Redesigning a minibinder for a plant leucine-rich repeat protein

The target was the leucine-rich repeat-containing N-terminal plant-type domain-containing protein of Aegilops tauschii subsp. strangulata.

Target sequence, possibly a single domain: SGNAETDALMEIKAALDPSGRAPALASWSRGGDPCGRGDYFEGVSCDASGRVSVVSLQGRRLSGSVSPAVAMLPGLTGLYLHYNDLGGAIPRELGDLPDLAELYLGVNNLSGGIPVELGRLHRLQGTVLTTVY

Starting minibinder, 88 residues: MKKKKYTFILIWKKDPDLSDEENFEKQFKQLLAQLKKQSKEQGFSEEDVEKVAKELSEIYEEAKKEGPEAYTRAIIKMMILLSQFFQQ

This is the structural model for those sequences.
């Protein structure tokens, strides 16, 4: 395996695309560097310190779920997963992300309520949340 | 027989052309309007809607007393309150 962030991204990939057939995630591999040159992890951007800061996979026909492993990306400031077919709950662990500013989970099939833990997101500046009940 | 599936959508985005106070007021009014519109569509009682609207207003007024550093936390608390109301 790679570093802790590569391990987290691979767990996130497995949850987002359990069939393993989403073309957008084909580039996500343990041999890749999420913060290296090129598009080794499509949709992933990093900050100046070399930490994952944005995961942008809107409109990719993803049909799985949002993994709690997203919270293992401590530098994450933006998570864009809107316009997919994601199900399951909004993970309460998202509330542990200290710098999350943009959270877009709209237009999916997410269920359950908004976790109270999202109240910890003191830097949040924009969000679209959609749940089905 | 009310088997209809419902979608709950919360949208919040700060407008960079507005002050912190203006953004906070705008978002509060949008959440209050959403409460009223969506509760009517789903047939919630006026009494239950008024109770939640009062709770939203209390969160809004308390945050104004604390100042701008409380506005983001207040918006999230309001969104959670609405989510809980519509999920019951």
């Amino acid at each position: 395996s790679g570093n802790a962030e590569t391990d987290a991204l691979m767990e996130i990939k497995a949850a987002l695309d359990p069939s393993g057939r989403a073309p957008a995630l084909a580039s996500w591999s343990r041999g890749g560097d999420p913060c290296g040159r090129g598009d080794y992890f499509e949709g992933v951007s990093c900050d100046a310190s070399g930490r994952v800061s944005v995961v942008s996979l809107q409109g990719r026909r993803l049909s799985g779920s949002v993994s709690p492993a997203v919270a293992m990306l401590p530098g994450l400031t933006g998570l864009y997963l809107h316009y997919n077919d994601l199900g399951g709950a909004i993970p309460r662990e998202l509330g542990d992300l200290p710098d999350l500013a943009e959270l877009y989970l709209g237009v999916n099939n997410l269920s359950g309520g908004i976790p109270v833990e999202l109240g910890r997101l003191h830097r949040l500046q924009g969000t679209v949340l959609t749940t089905v009940y | 027989m009310k088997k209809k599936k419902y979608t709950f959508i919360l949208i919040w985005k700060k407008d960079p052309d507005l002050s912190d106070e203006e953004n906070f007021e705008k978002q509060f009014k949008q959440l209050l309007a959403q409460l009223k519109k969506q509760s009517k569509e789903q047939g919630f009682s006026e009494e239950d809607v008024e109770k939640v609207a009062k709770e939203l207003s209390e969160i809004y007024e308390e945050a104004k007393k604390e100042g701008p550093e409380a506005y983001t936390r207040a918006i999230i608390k309001m969104m959670i309150l609405l989510s809980q109301f519509f999920q019951q």

Nothing was measured in a lab, so every structure and change in binding described here is a computed prediction.

The first variant carried W12Y in the binder's strand. The tryptophan had rested against the target's L124 and T127 and shared a backbone hydrogen bond with T127. The substitution was predicted to be neutral, so the starting design remained the parent, the best design so far and the basis for the next variant. Tyrosine kept those contacts and added the target's Q125, though the binder's third helix lost some of its own. A smaller aromatic ring apparently sufficed here.

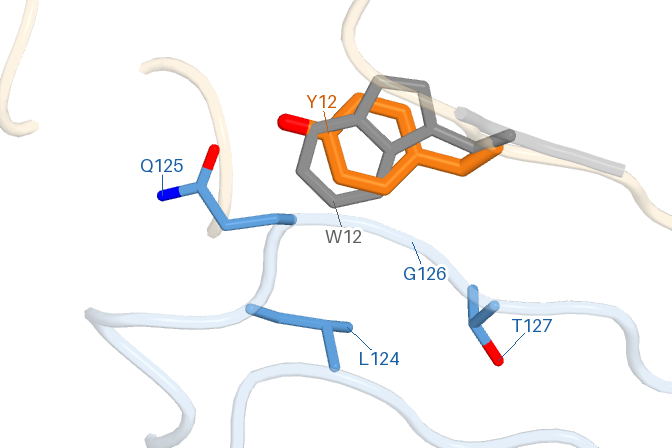
W12Y beside target residues L124 to T127, with the old side chain in gray, the new one in orange and the target in blue. Dashes in these pictures mark polar contacts in a single prediction; only those that persist from model to model count as bonds in the text.

R73P replaced an arginine in the binder's third helix that only grazed the target's G119. Predicted binding was unchanged, and the parent stayed. Proline made no lasting contact with the target. It often disrupts helices, but this peripheral position seemed to tolerate it.

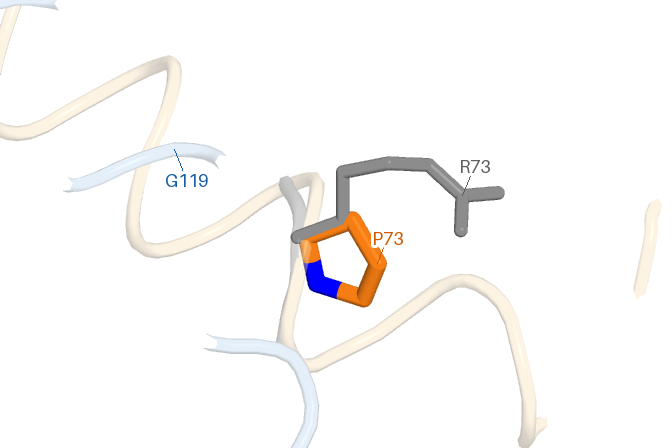
R73P and the target's G119.

Farther along that helix, F86I replaced a phenylalanine lying against the target's terminal residue, Y133. The variant ranked about level with the parent and was not kept. Isoleucine still reached Y133, suggesting that a branched hydrophobic side chain could stand in for the ring in this setting.

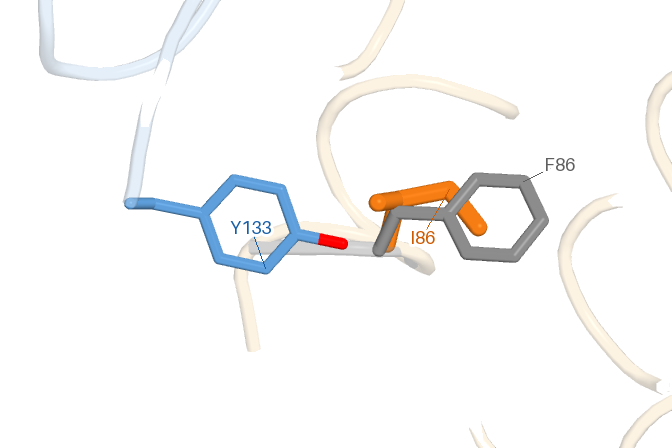
F86I and the target's Y133.

F8I and L10Y came together in the binder's strand. F8 had touched the target's Y133 and paired with the backbone of T131, while L10 had touched I114 and paired with the backbone of L129. Predicted affinity was higher, and this variant became the parent. Both new residues preserved those interactions, and Y10 also leaned against L129. Elsewhere, the binder's T72 gained a hydrogen bond to the target's L124 backbone, and its Q87 lost one to T131. The larger tyrosine may have filled the hydrophobic space by I114 and L129 more fully, but neither substitution was tried alone.

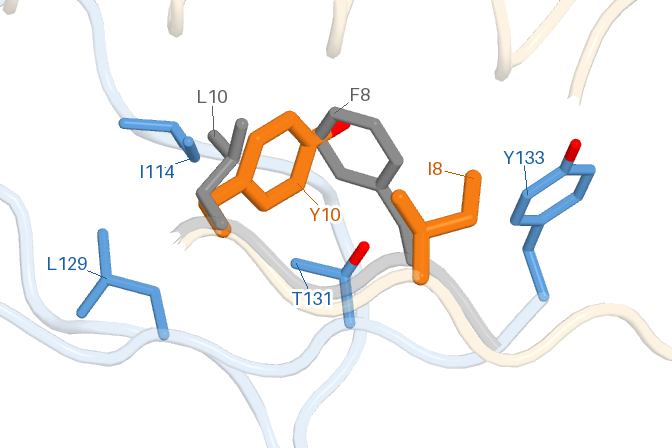
F8I and L10Y with the target's I114, L129, T131 and Y133.

On this new parent, F86L changed the binder's ring next to the target's Y133. The result was a predicted loss, and it was discarded. Leucine made only glancing contact with Y133, and the binder's I76 lost touch with the target's L121. Leucine's shape probably covered the tyrosine less well than a flat ring did.

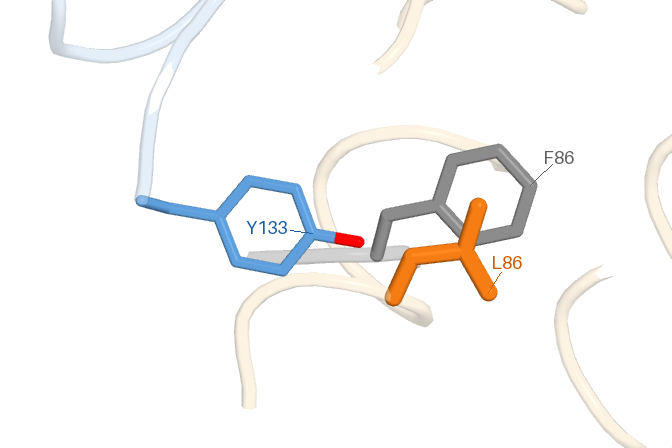
F86L and the target's Y133.

F86I was then tried again, replacing the same partner of the target's Y133 with I8 and Y10 now present. This time it ranked worse, and phenylalanine stayed. Isoleucine still met Y133, and the binder's Q87 gained a hydrogen bond to the target's G113 backbone, so the contacts do not explain the loss. Because binder positions 8 and 86 both touched Y133, the ring at 86 may have mattered more once the ring at 8 was gone.

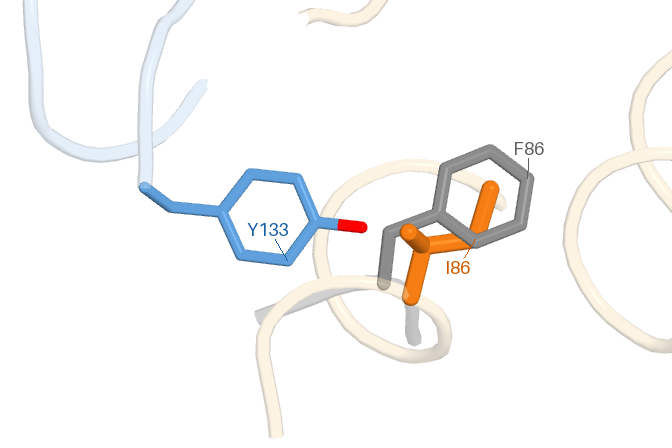
F86I shown with target residue Y133.

K14H altered the loop after the binder's strand, where lysine had only brushed the target's Q125. Predicted binding was reduced, and the substitution was dropped. Histidine sat against Q125 and formed a backbone hydrogen bond with it, but the binder's T72 and I76 lost contact with the target's H122 and L121, respectively. A closer loop may have come at the expense of the helix's fit.

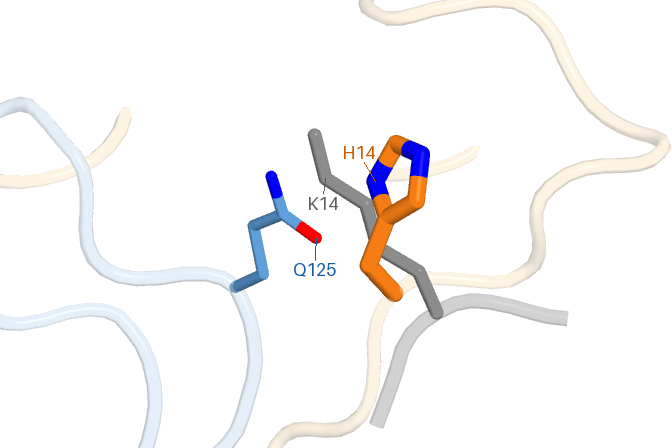
K14H and the target's Q125.

The next variant combined Q42D, in the binder's first helix, with T72R, in its third. Q42 had no persistent target contact in the parent, whereas T72 touched the target's H122 and L124 and hydrogen-bonded to the L124 backbone. The pair was predicted to be deleterious and was not kept. D42 hydrogen-bonded to the target's Y133, and R72 retained threonine's contacts while reaching R123 and bonding to the H122 backbone. However, the binder's I76 came away from L121 and its Q87 from Y133. The cost of removing water from new charges may have outweighed the added bonds, though the two effects cannot be separated.

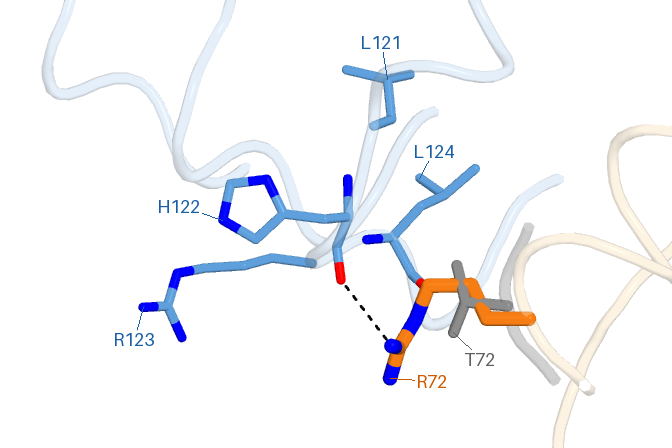
T72R with target residues L121 to L124.

I9F and W12S both changed the binder's strand. I9 had rested on the target's T130, and W12 had covered L124, Q125 and T127 while pairing with the T127 backbone. The variant ranked worse and was set aside. Serine retained only a faint contact with Q125. F9 now touched I114 and paired with L129, the usual role of binder position 10, while the backbone bond to Y133 passed from the binder's Y6 to K5. The strand appears to have slipped by one residue, which either substitution could have encouraged.

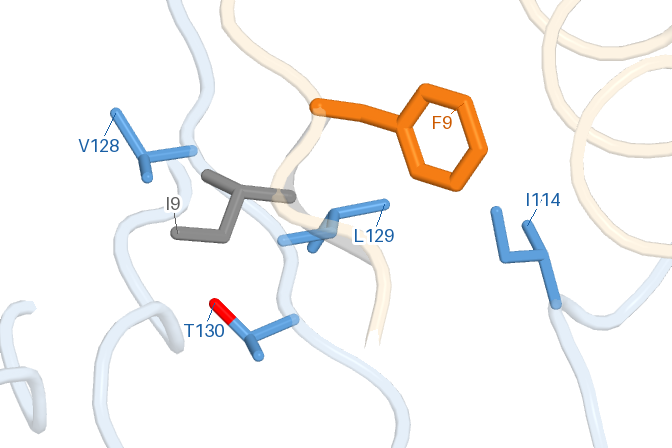
I9F with the target's I114, V128, L129 and T130.

I76M replaced an isoleucine in the binder's third helix that nestled among the target's L118, L121 and L124. Predicted affinity was about the same, so the parent stood. Methionine touched L118 and L124 but not L121, suggesting that this leucine patch could accept more than one hydrophobic shape.

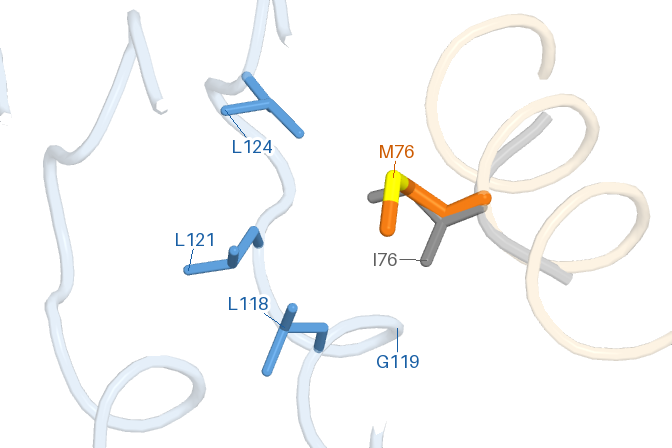
I76M with the target's L118, G119, L121 and L124.

One helical turn on, M79S shortened a binder side chain that had lain against the target's T127. Predicted affinity was lower, and methionine was retained. Serine lost T127 and only skimmed I114. Despite some new contacts elsewhere, the binder's W12 also lost Q125, and its T72 lost both H122 and the bond to L124. A small polar residue probably left a gap where methionine had supported the interface.

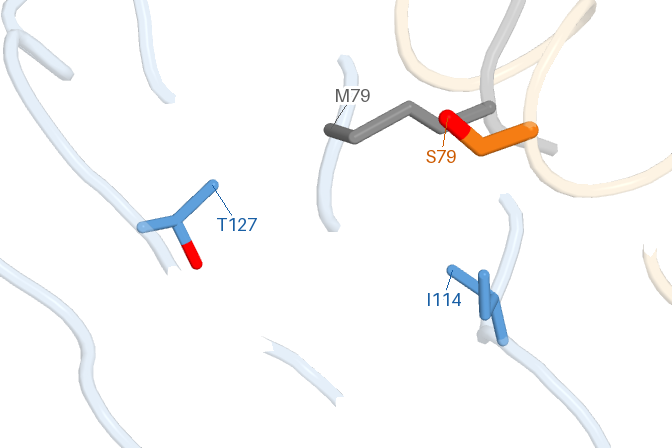
M79S with the target's I114 and T127.

I9T changed the binder strand residue resting on the target's T130. It was predicted to be beneficial and joined F8I and L10Y in a new parent. T9 formed a hydrogen bond with T130. Threonine has the same strand-friendly branching as isoleucine, and its hydroxyl likely made it a better match for a polar neighbor.

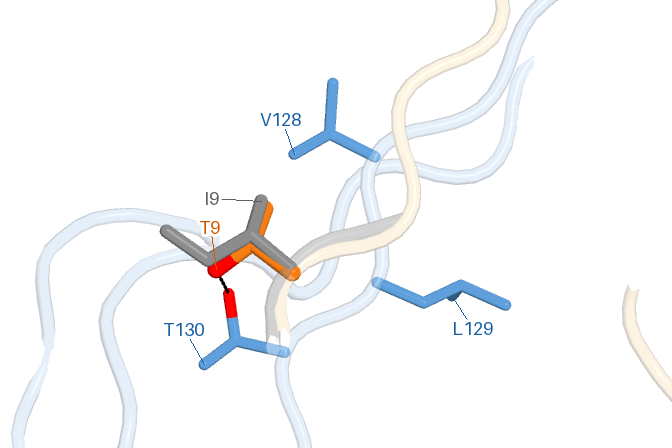
I9T with the target's V128, L129 and T130.

T72V removed the hydroxyl from the binder residue that touched the target's H122 and L124 and bonded to the L124 backbone. This brought a predicted loss, and threonine stayed. Valine kept only the H122 contact. Since the two side chains are nearly the same size, the hydroxyl probably helped seat the helix against this target loop.

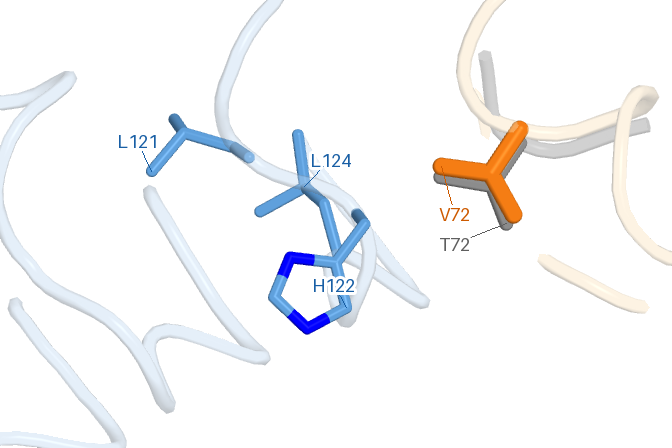
T72V with the target's L121, H122 and L124.

W12Y and T72V were then combined. The binder's W12 had covered the target's L124, Q125 and T127, and its T72 had held H122 and L124. The combination ranked worse and was dropped. Y12 touched Q125, G126 and T127 but not L124, while V72 touched L124 with no hydrogen bond. The binder's K13 also lost the target's Y104. T72V had been unfavorable alone, so the tyrosine need not have been responsible.

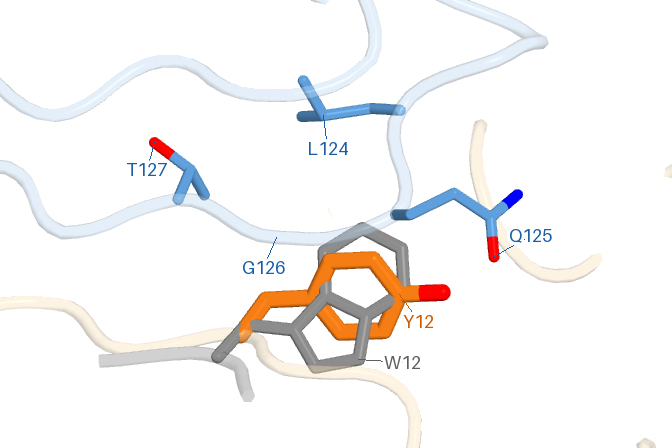
W12Y with target residues L124 to T127.

Another variant paired W12Y with K14T, replacing the binder's ring over the target's L124, Q125 and T127 along with the lysine that grazed Q125. Predicted binding was reduced, leaving the parent in place. Y12 held only T127, and T14 stayed at the fringe of Q125. The binder's K13 and T72 lost the target's Y104 and H122, respectively. Tyrosine may have been a less dependable anchor once its surroundings changed, although K14T could also have caused the loss.

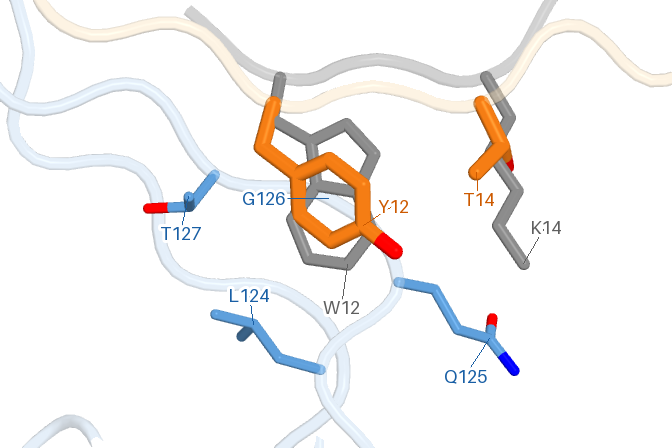
W12Y and K14T with target residues L124 to T127.

Y6F and I11S came next in the binder's strand, where Y6 paired with the backbone of the target's Y133 and I11 lay against V128. Together they were predicted to be neutral and were not carried forward. F6 kept the backbone bond and added contact with Y133, while S11 only brushed T127 and V128. The binder's K14 gained a backbone bond to Q125, and its T72 lost the bond to L124. Either gains offset losses, or both positions were fairly tolerant.

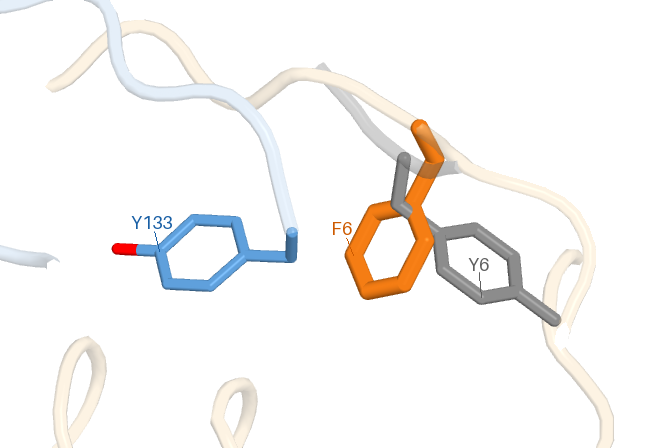
Y6F and the target's Y133.

K5L, just before the binder's strand, was combined with S83A in its third helix. K5 had leaned on the target's V132, and S83 had touched I114 while hydrogen-bonding to the I114 backbone and to Y133. Predicted affinity was far lower, and the variant was discarded. L5 made only slight contact with V132 and Y133, as did A83 with I114. The binder's T72 also lost H122 and its bond to L124, and its I76 lost L121. Alanine cannot make serine's side-chain hydrogen bonds, which may have loosened the helix, but K5L could have contributed too.

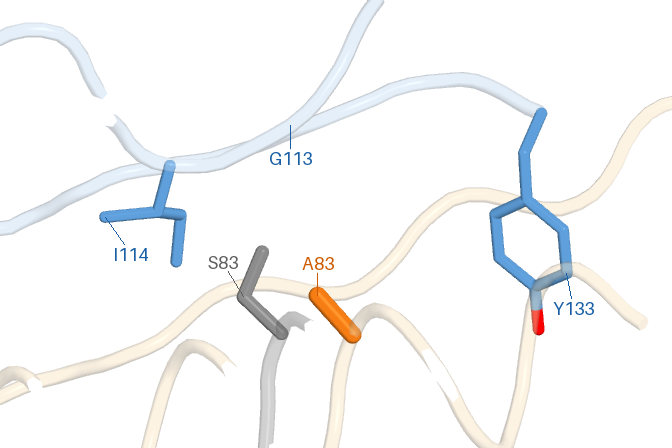
S83A with the target's G113, I114 and Y133.

The best design overall carried F8I, I9T and L10Y. It ranked far better than the starting design, and its interface was predicted with confidence.

Final sequence: MKKKKYTITYIWKKDPDLSDEENFEKQFKQLLAQLKKQSKEQGFSEEDVEKVAKELSEIYEEAKKEGPEAYTRAIIKMMILLSQFFQQ

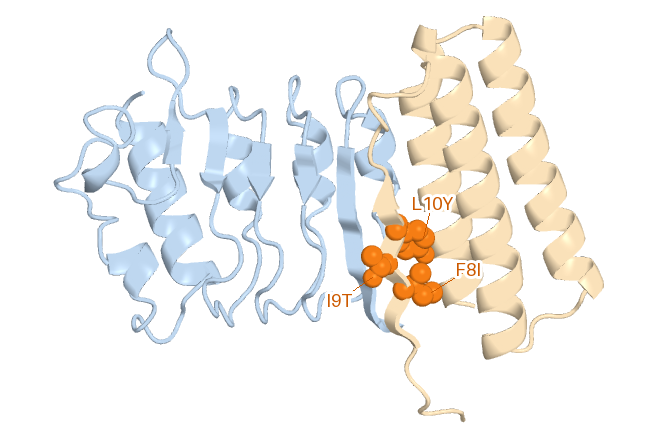
The final complex, with the target in pale blue, the binder in pale orange and the side chains from F8I, I9T and L10Y as orange spheres.

The predictions favor a binder strand whose positions 6, 8, 10 and 12 pair with the backbone of the target's Y133, T131, L129 and T127. Along that strand, they favor isoleucine at 8 together with tyrosine at 10, which in the final design touched the target's I114 and hydrogen-bonded to Y133. They also favor threonine at 9, facing T130, and a large aromatic at 12, with tryptophan the safer choice.

The binder's third helix supplies most of the remaining interface. The favored pattern has threonine at 72 by the target's L124 backbone, a sizable hydrophobic residue at 76 against the leucine patch, methionine at 79 over T127 and phenylalanine at 86 beside Y133. The binder's I80, against the target's I114 and V116, and its Q87, against G112 and Y133, were never varied. Its S83 and K5 are best kept, since replacing them together gave the largest predicted loss.

The predictions argue against valine at binder position 72, serine at 79, histidine at 14, and leucine or isoleucine at 86 once I8 and Y10 are present. They also disfavor Q42D with T72R, and I9F with W12S. Several of these variants gained local contacts yet ranked worse, so a new contact looks most useful when it leaves the strand in register and the helix seated.